Target, an Lrp/AsnC family transcriptional regulator (leucine-responsive regulatory protein) from Alphaproteobacteria: MDRIDRKILTLLQKDASIANNDLADLVGLSPSSCLRRVRQLKEKGIITKIVALTDPKKLGRTLKAIVTVKLADHGTVARKQWLTDMKCEVAISQIYSVSGETDAVVMFNLIDMEEFQELSQRLFADDENVIQYQSLFVLEQHKFDLALQP

Starting binder, a 123-residue nanobody: EVQLLESGGGEVQPGGSLRLSCAASGFIPGAGISSWYRQAPGKQREWVSTILKRGNIYYAESVKGRFTISRDNAKNTLYLQMSSLRAEDTAVYYCAKIARLPIPLGFWTEYYWGQGTLVTVKP

The two are predicted to dock like this:
């Protein structure tokens, strides 16, 4: 990956809807050469997919929660099933297995507290494999930037 | 002031059987999970088996098919029936009760441990 590819990635991470002619001009390539480089970045898996970012509040999801979860020492099958069930929840946008005393961190985008109470009851309280959870509601999002320095 | 007291440990020949018991001296609010752990000399404590409040049972791979966890709720007692014992099963065996304690917007856990009972399987 050369310096021109890095500049393409920087620009696309900022706004992937940029027209190819405009992208090519900004990086100093012909339109055909720019298109070929973008195709190669996708083929190599450096660009994995292109998606729109939305404002969750404008979609009616005004409550963001971060939940820490600890699971019991019951063996691998229960943990895998728990993760499978969690991945199916549309209100959950991110799940991380983490180091330390907590096993997982789960990110929710919720309509309201009623939805959280229903989900937390089903996903955590009713699941005996979950031995601890703590909910942290986001008061303000100070930074949310997915761009990475190439 | 809840105390857990294990009993039933001792010496046994390879292939032998032992039944461990864990009697609780009182009620632990929120304690729905009961487990056995063991610690061999010079090693870290390892999980052996768990029985959940609803009765689901789990075993560590190393003991599956040889050990059976059970409980008697009326006697407030947890059991571990051990059979086909091997030298590597030599350890101090601990029972544990795990209580889920409510907190604002979640729950936390408290572990209650017994003092342990020694199981020695002769070489």
């Amino acid at each position: 990956m050369d310096r021109i590819d890095r500049k393409i990635l920087t620009l696309l991470q900022k706004d992937a809807s940029i027209a190819n002619n405009d992208l090519a001009d900004l990086v100093g390539l012909s339109p055909s050469s720019c298109l070929r480089r973008v195709r190669q970045l996708k083929e190599k898996g450096i660009i994995t997919k292109i998606v729109a970012l939305t404002d969750p509040k404008k979609l009616g999801r005004t409550l963001k929660a971060i939940v820490t979860v600890k699971l019991a020492d019951h063996g691998t099958v229960a943990r895998k099933q728990w993760l499978t069930d969690m991945k199916c929840e549309v209100a959950i946008s991110q799940i991380y297995s983490v180091s330390g005393e907590t096993d997982a961190v789960v990110m929710f985008n919720l309509i309201d507290m009623e939805e959280f109470q229903e989900l937390s009851q089903r996903l955590f309280a009713d699941d005996e494999n979950v031995i601890q959870y703590q909910s942290l509601f986001v008061l303000e999002q100070h930074k949310f930037d997915l761009a990475l320095q190439p | 002031e809840v105390q857990l007291l294990e009993s039933g440990g001792g010496e046994v020949q390879p292939g032998g059987s032992l039944r461990l018991s864990c009697a609780a001296s009182g009620f632990i609010p929120g304690a729905g999970i009961s487990s056995w752990y063991r610690q061999a000399p010079g090693k870290q404590r390892e999980w052996v088996s768990t029985i959940l409040k609803r009765g689901n049972i789990y075993y560590a791979e190393s003991v599956k098919g040889r050990f059976t966890i059970s409980r008697d709720n009326a006697k407030n007692t947890l059991y571990l029936q051990m059979s086909s014992l091997r030298a590597e099963d030599t350890a101090v065996y601990y029972c544990a009760k795990i209580a889920r304690l409510p907190i604002p917007l979640g729950f936390w856990t408290e572990y209650y441990w017994g003092q342990g009972t020694l199981v020695t399987v002769k070489p």

Residues were numbered sequentially along each chain, not by an antibody scheme. The site comprised a target loop bearing D73 and H74, and a stretch running from a helix (F124–D126) through an acidic loop (D127–V130) into a strand (I131–F137). The binder's framework residues Y37 and W47 met target D73, its CDR2 faced target H74 and E128, and its CDR3 lay along the strand. All structures and binding effects here were computed, and none was measured. Each trial was built on and compared with the best design so far, termed the parent.

In trial 1, R100→V + W108→T came out far behind in the prediction. In the parent's CDR3, R100 hydrogen-bonded to the backbone of target A125 and V130, and W108 rested on target Q132. Valine cannot make such side-chain bonds, but the variant could not be placed reliably, and neither substitution was tested alone.

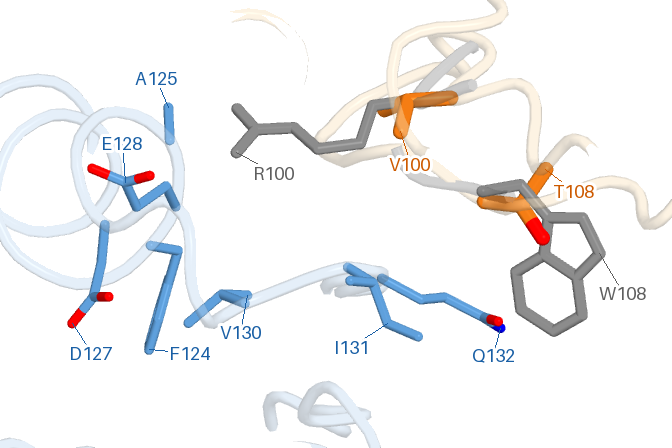
R100→V + W108→T near target A125, V130 and Q132, with old side chains gray, new ones orange and target residues blue. Each close-up shows one of several predicted models, with close polar atoms joined by dashes; the discussion ignores those that don't recur across predictions.

Trial 2, F107→V, left predicted binding about the same. The CDR3 phenylalanine had touched target F124, A125 and V130–Y133, whereas valine reached only A125 and Y133, keeping the backbone hydrogen bond to the latter. New contacts elsewhere, including a bond from binder R100 to the target F124 backbone, may have compensated. The parent was retained.

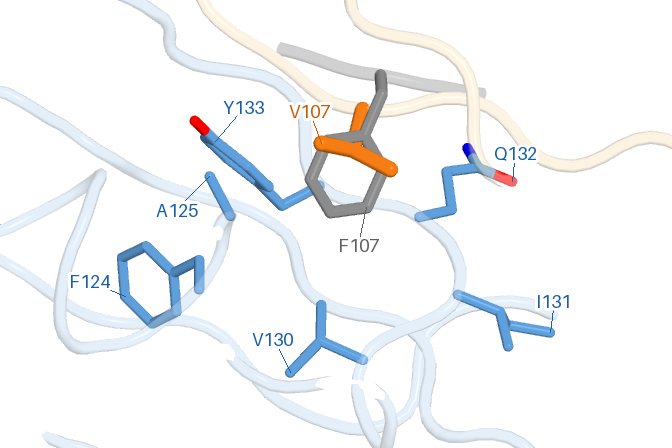
F107→V among target F124, A125 and V130–Y133.

With G106→I, trial 3 was expected to be a much weaker binder. This CDR3 glycine only grazed target Y133, but sat between residues whose backbones bonded to the target strand. No reliable binding mode emerged for the variant. A branched side chain may have lacked room or disfavored the backbone shape that glycine allowed.

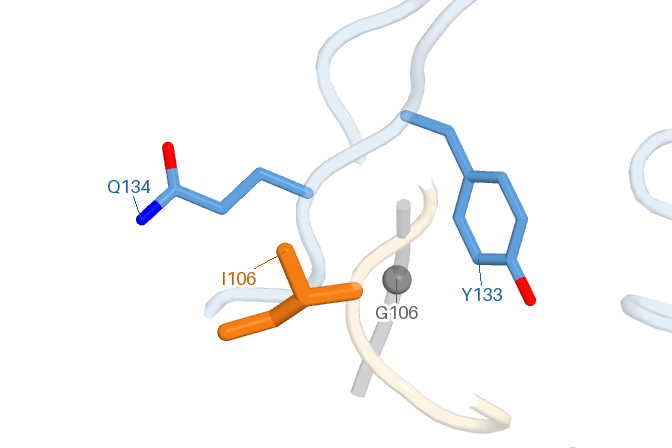
G106→I beside target Y133 and Q134.

Trial 4, K53→N + F107→I, performed on a par with the parent in silico and was not kept. Position 53 in CDR2 bonded to target E128 through its backbone, which asparagine did as well. Isoleucine at 107 lost target F124, V130 and I131 but held A125, Q132 and Y133, again suggesting that a smaller hydrophobic residue sufficed.

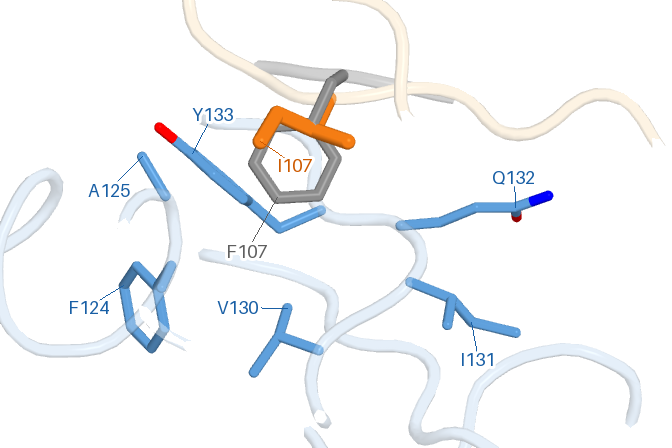
F107→I with target F124, A125 and V130–Y133.

In trial 5, L105→F was predicted to stabilize the complex. Both residues made backbone hydrogen bonds with target S135 and lay against target F137, but phenylalanine also reached M113 on a target helix. The larger ring probably covered more of this hydrophobic patch without disturbing the pairing of CDR3 with the strand. The variant became the parent.

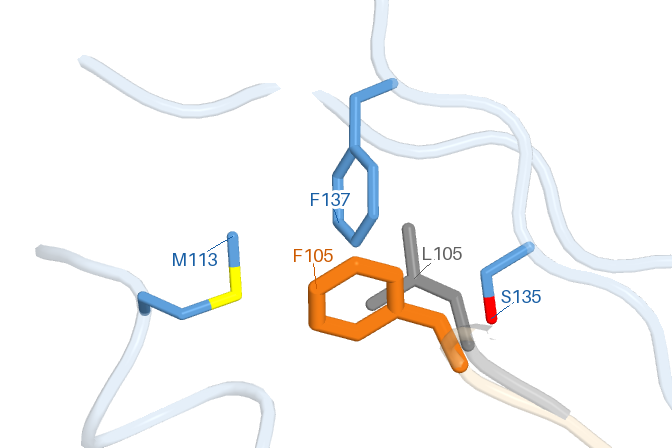
L105→F near target M113, S135 and F137.

Trial 6 introduced L52→S + T109→P and came out ahead in the prediction. In CDR2, leucine had simply leaned on target E128, while the serine added a hydrogen bond, as suits a hydroxyl beside a carboxylate. In CDR3, proline gave up threonine's bond to the target I131 backbone but touched both I131 and Q132. Binder R54 also gained a bond to the target D126 backbone, and binder F105 reached target F116. Both substitutions were carried forward, their separate shares unknown.

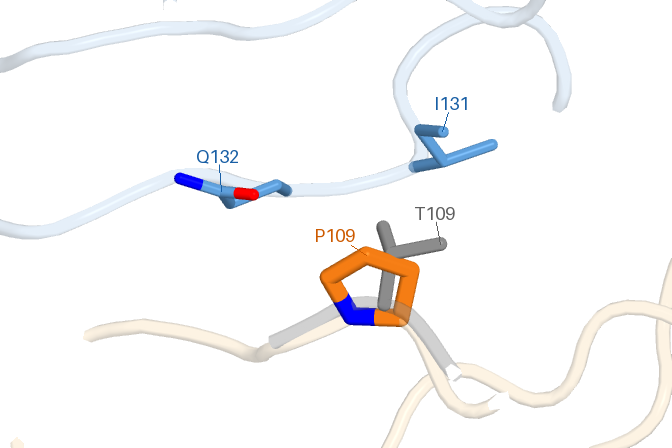
T109→P against target I131 and Q132.

For R100→G + P109→E in trial 7, predicted binding was far weaker. Glycine removed the side chain that bonded to the backbone of target A125, D127 and V130, and glutamate put a charge where proline had met the nonpolar target I131. Either could have been costly, and the modelled complex was too uncertain to distinguish them.

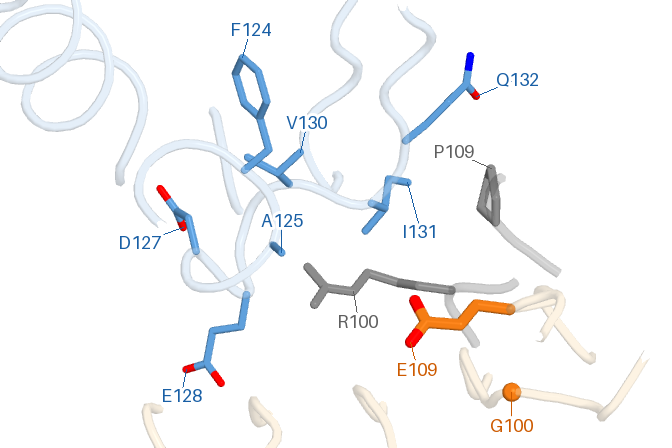
R100→G + P109→E overlaid on the parent's pose, near target A125, D127, V130 and I131.

Trial 8, T50→S + I98→P, underperformed by a wide margin in silico. T50 in CDR2 had contacted target H74, and I98 in CDR3 had contacted target I131. The variant had no dependable placement. Proline near the base of CDR3 might have distorted the loop, although this pair alone could not establish that.

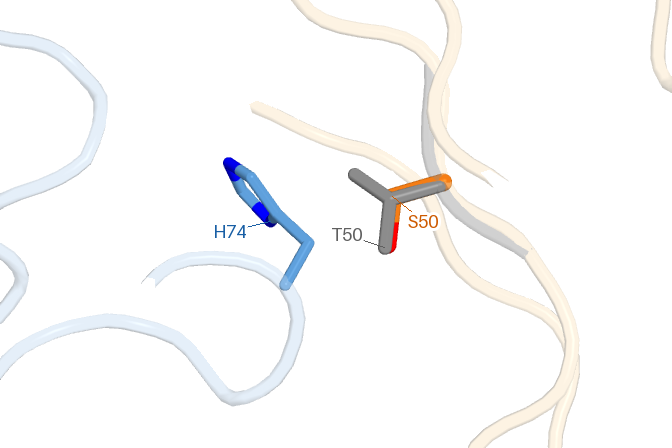
T50→S overlaid on the parent's pose, beside target H74.

P109→M, in trial 9, was predicted to destabilize the complex. Methionine kept target I131 and Q132 and extended to target K70, yet binder R100 lost its contact with I131 and binder F105 lost target F116. The long, flexible side chain may have shifted CDR3 at a cost exceeding the benefit of its reach.

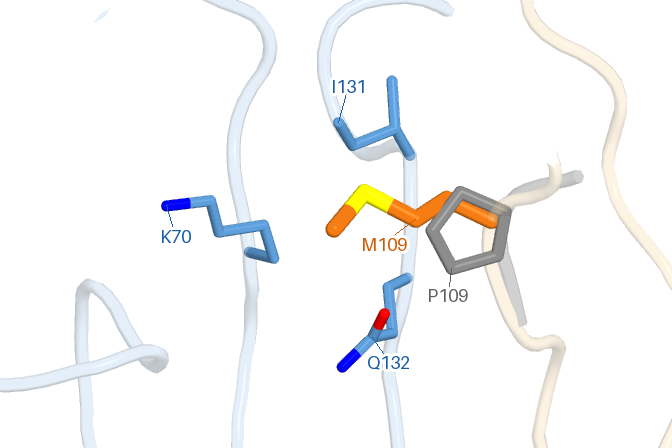
P109→M with target K70, I131 and Q132.

In trial 10, F105→L + F107→W fell far behind in the prediction. Leucine surrendered target M113 and F116, reversing the gain of trial 5. Tryptophan, despite its size, touched only target A125 and Y133, suggesting that it could not settle where phenylalanine had. The backbone bonds to the strand survived, so poorer side-chain fit at one or both positions was the likelier cause.

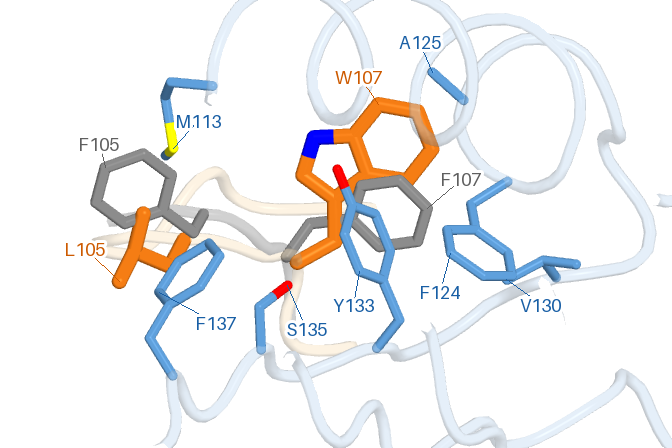
F105→L + F107→W near target M113, F124, A125, Y133 and F137.

Trial 11 combined S52→H + F107→T, and predicted binding was weaker. Histidine exchanged serine's hydrogen bond to target E128 for bonds to target H74 and N129. Threonine kept only target Y133, and its hydroxyl may have suited the largely nonpolar surroundings less well than the similarly sized valine. The loss could not be assigned to either substitution.

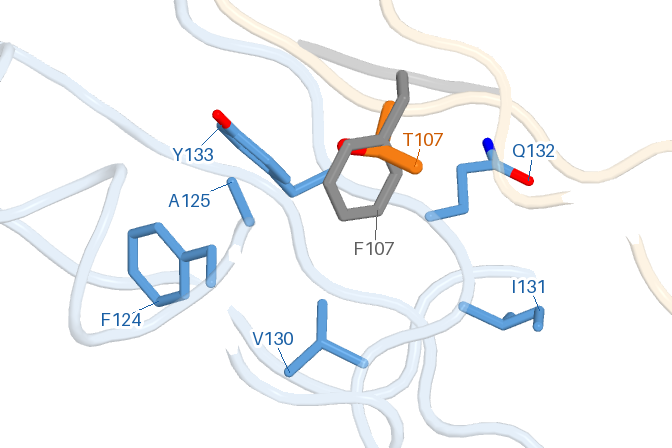
F107→T among target F124, A125 and V130–Y133.

I33→K, in trial 12, was predicted to destabilize the complex severely. The CDR1 isoleucine had rested on target H74, whereas lysine lay against target I131. Binder R54 lost its bond to target E128, and binder R100 its bonds to target D127 and V130. Although a positive charge might seem suited to the acidic loop, it appeared to upset the surrounding hydrogen bonds.

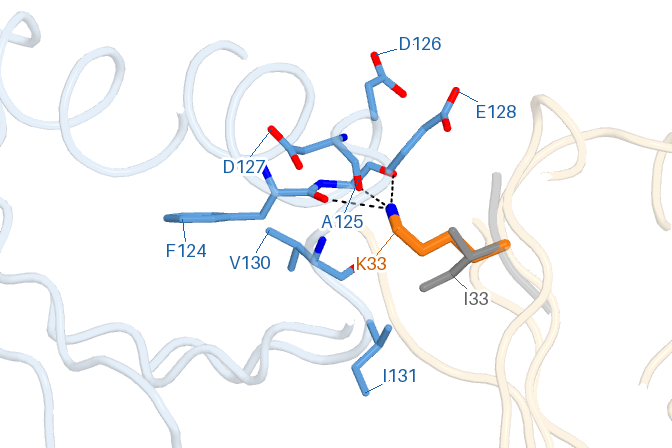
I33→K near target F124–E128, V130 and I131, with the parent overlaid on the variant's pose.

Trial 13, G32→I + I33→L, outperformed the parent in silico. Glycine had made no consistent contact, while isoleucine at 32 met target E128, and leucine at 33 preserved the contact with target H74. The added CDR1 surface was a plausible source of the gain, though neither substitution was isolated. This variant became the parent.

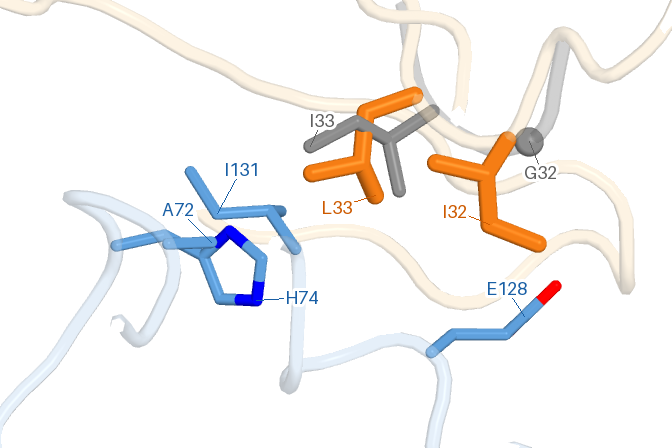
G32→I + I33→L with target A72, H74, E128 and I131.

In trial 14, Y58→V made little difference to predicted binding and was not adopted. Valine still touched target H74 from CDR2, so the aromatic ring seemed dispensable, even though binder F107 lost target F124.

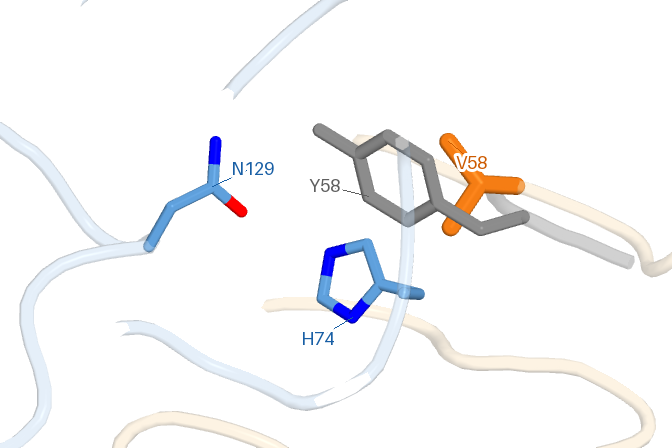
Y58→V beside target H74 and N129.

Trial 15 tested T50→S alone, which came out level in the prediction and left the parent in place. Lacking threonine's methyl group, serine only brushed target H74. This tolerance pointed to I98→P as the main liability in trial 8, although the parents differed.

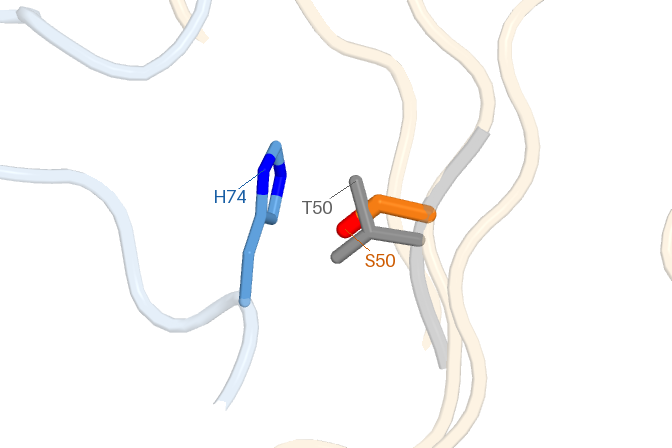
T50→S next to target H74.

With P109→A, trial 16 was expected to bind about as well as the parent, which was retained. Alanine, having the amide hydrogen that proline lacks, formed a backbone bond with target I131, and its backbone also bonded to target Q132. These gains may have been offset as binder R100, F105 and F107 lost contact with target I131, F116 and F124, respectively.

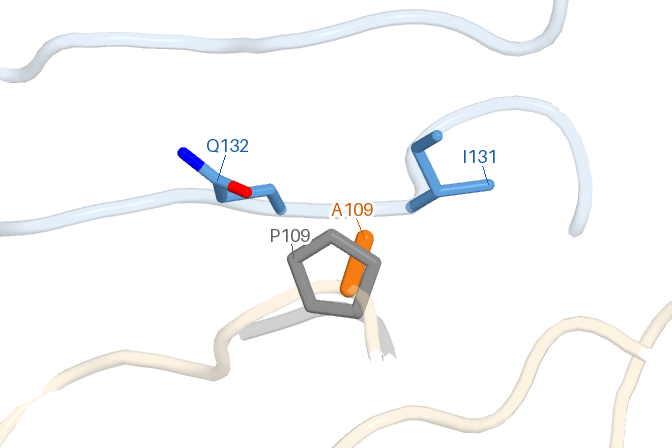
P109→A against target I131 and Q132.

In trial 17, W108→N left the predicted stability of the complex essentially unchanged and was not kept. Tryptophan had lain against target Q132, whereas asparagine hydrogen-bonded to target Q132 and Q134, apparently an even exchange. Since a large ring was unnecessary here, R100→V became the more probable cause of the trial 1 result, though threonine at 108 was never tested alone.

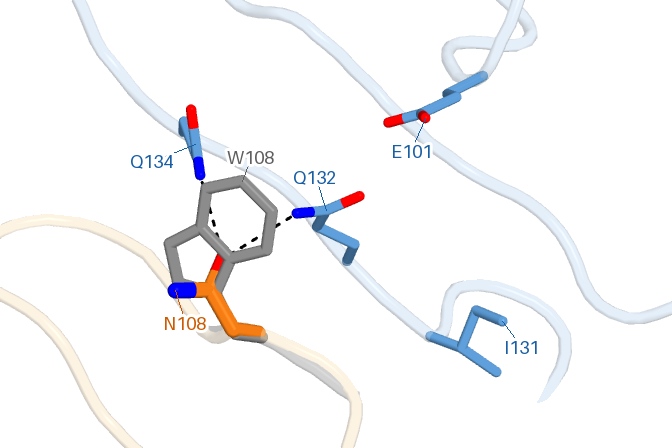
W108→N near target I131, Q132 and Q134.

The best design overall was that of trial 13, carrying G32→I + I33→L + L52→S + L105→F + T109→P, and it was expected to be a far stronger binder than the start. Its sequence was: EVQLLESGGGEVQPGGSLRLSCAASGFIPGAILSSWYRQAPGKQREWVSTISKRGNIYYAESVKGRFTISRDNAKNTLYLQMSSLRAEDTAVYYCAKIARLPIPFGFWPEYYWGQGTLVTVKP

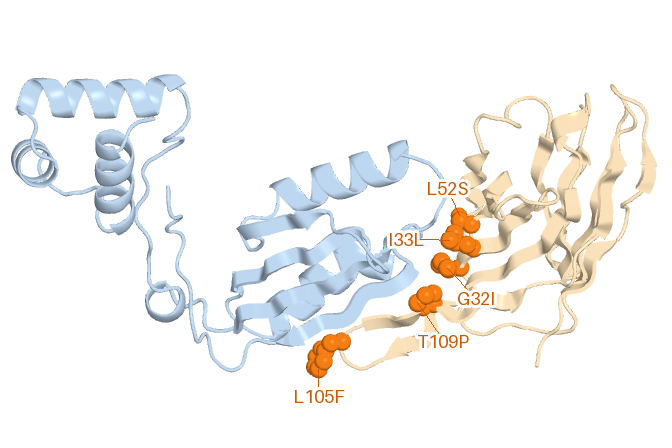
The whole final complex, with the target pale blue, the binder pale orange and side chains differing from the start as orange spheres.

Taken together, the predictions favored a binder whose CDR3 backbone paired with target S135 and Y133 through positions 105 and 107, with glycine between them. Phenylalanine was preferred at 105, against target M113, F116 and F137, while 107 accepted phenylalanine, isoleucine or valine. Binder R100 appeared to secure the target backbone from A125 to V130, although it was only replaced alongside other substitutions. Position 109 suited a compact proline or alanine. Around target H74 and E128, the favored combination was aliphatic residues at binder positions 32 and 33 with serine at 52, while positions 50, 53, 58 and 108 tolerated the smaller residues tried. The predictions disfavored lysine at 33, isoleucine at 106 and methionine at 109 and, less certainly because they came in pairs, loss of R100, proline at 98, and tryptophan or threonine at 107.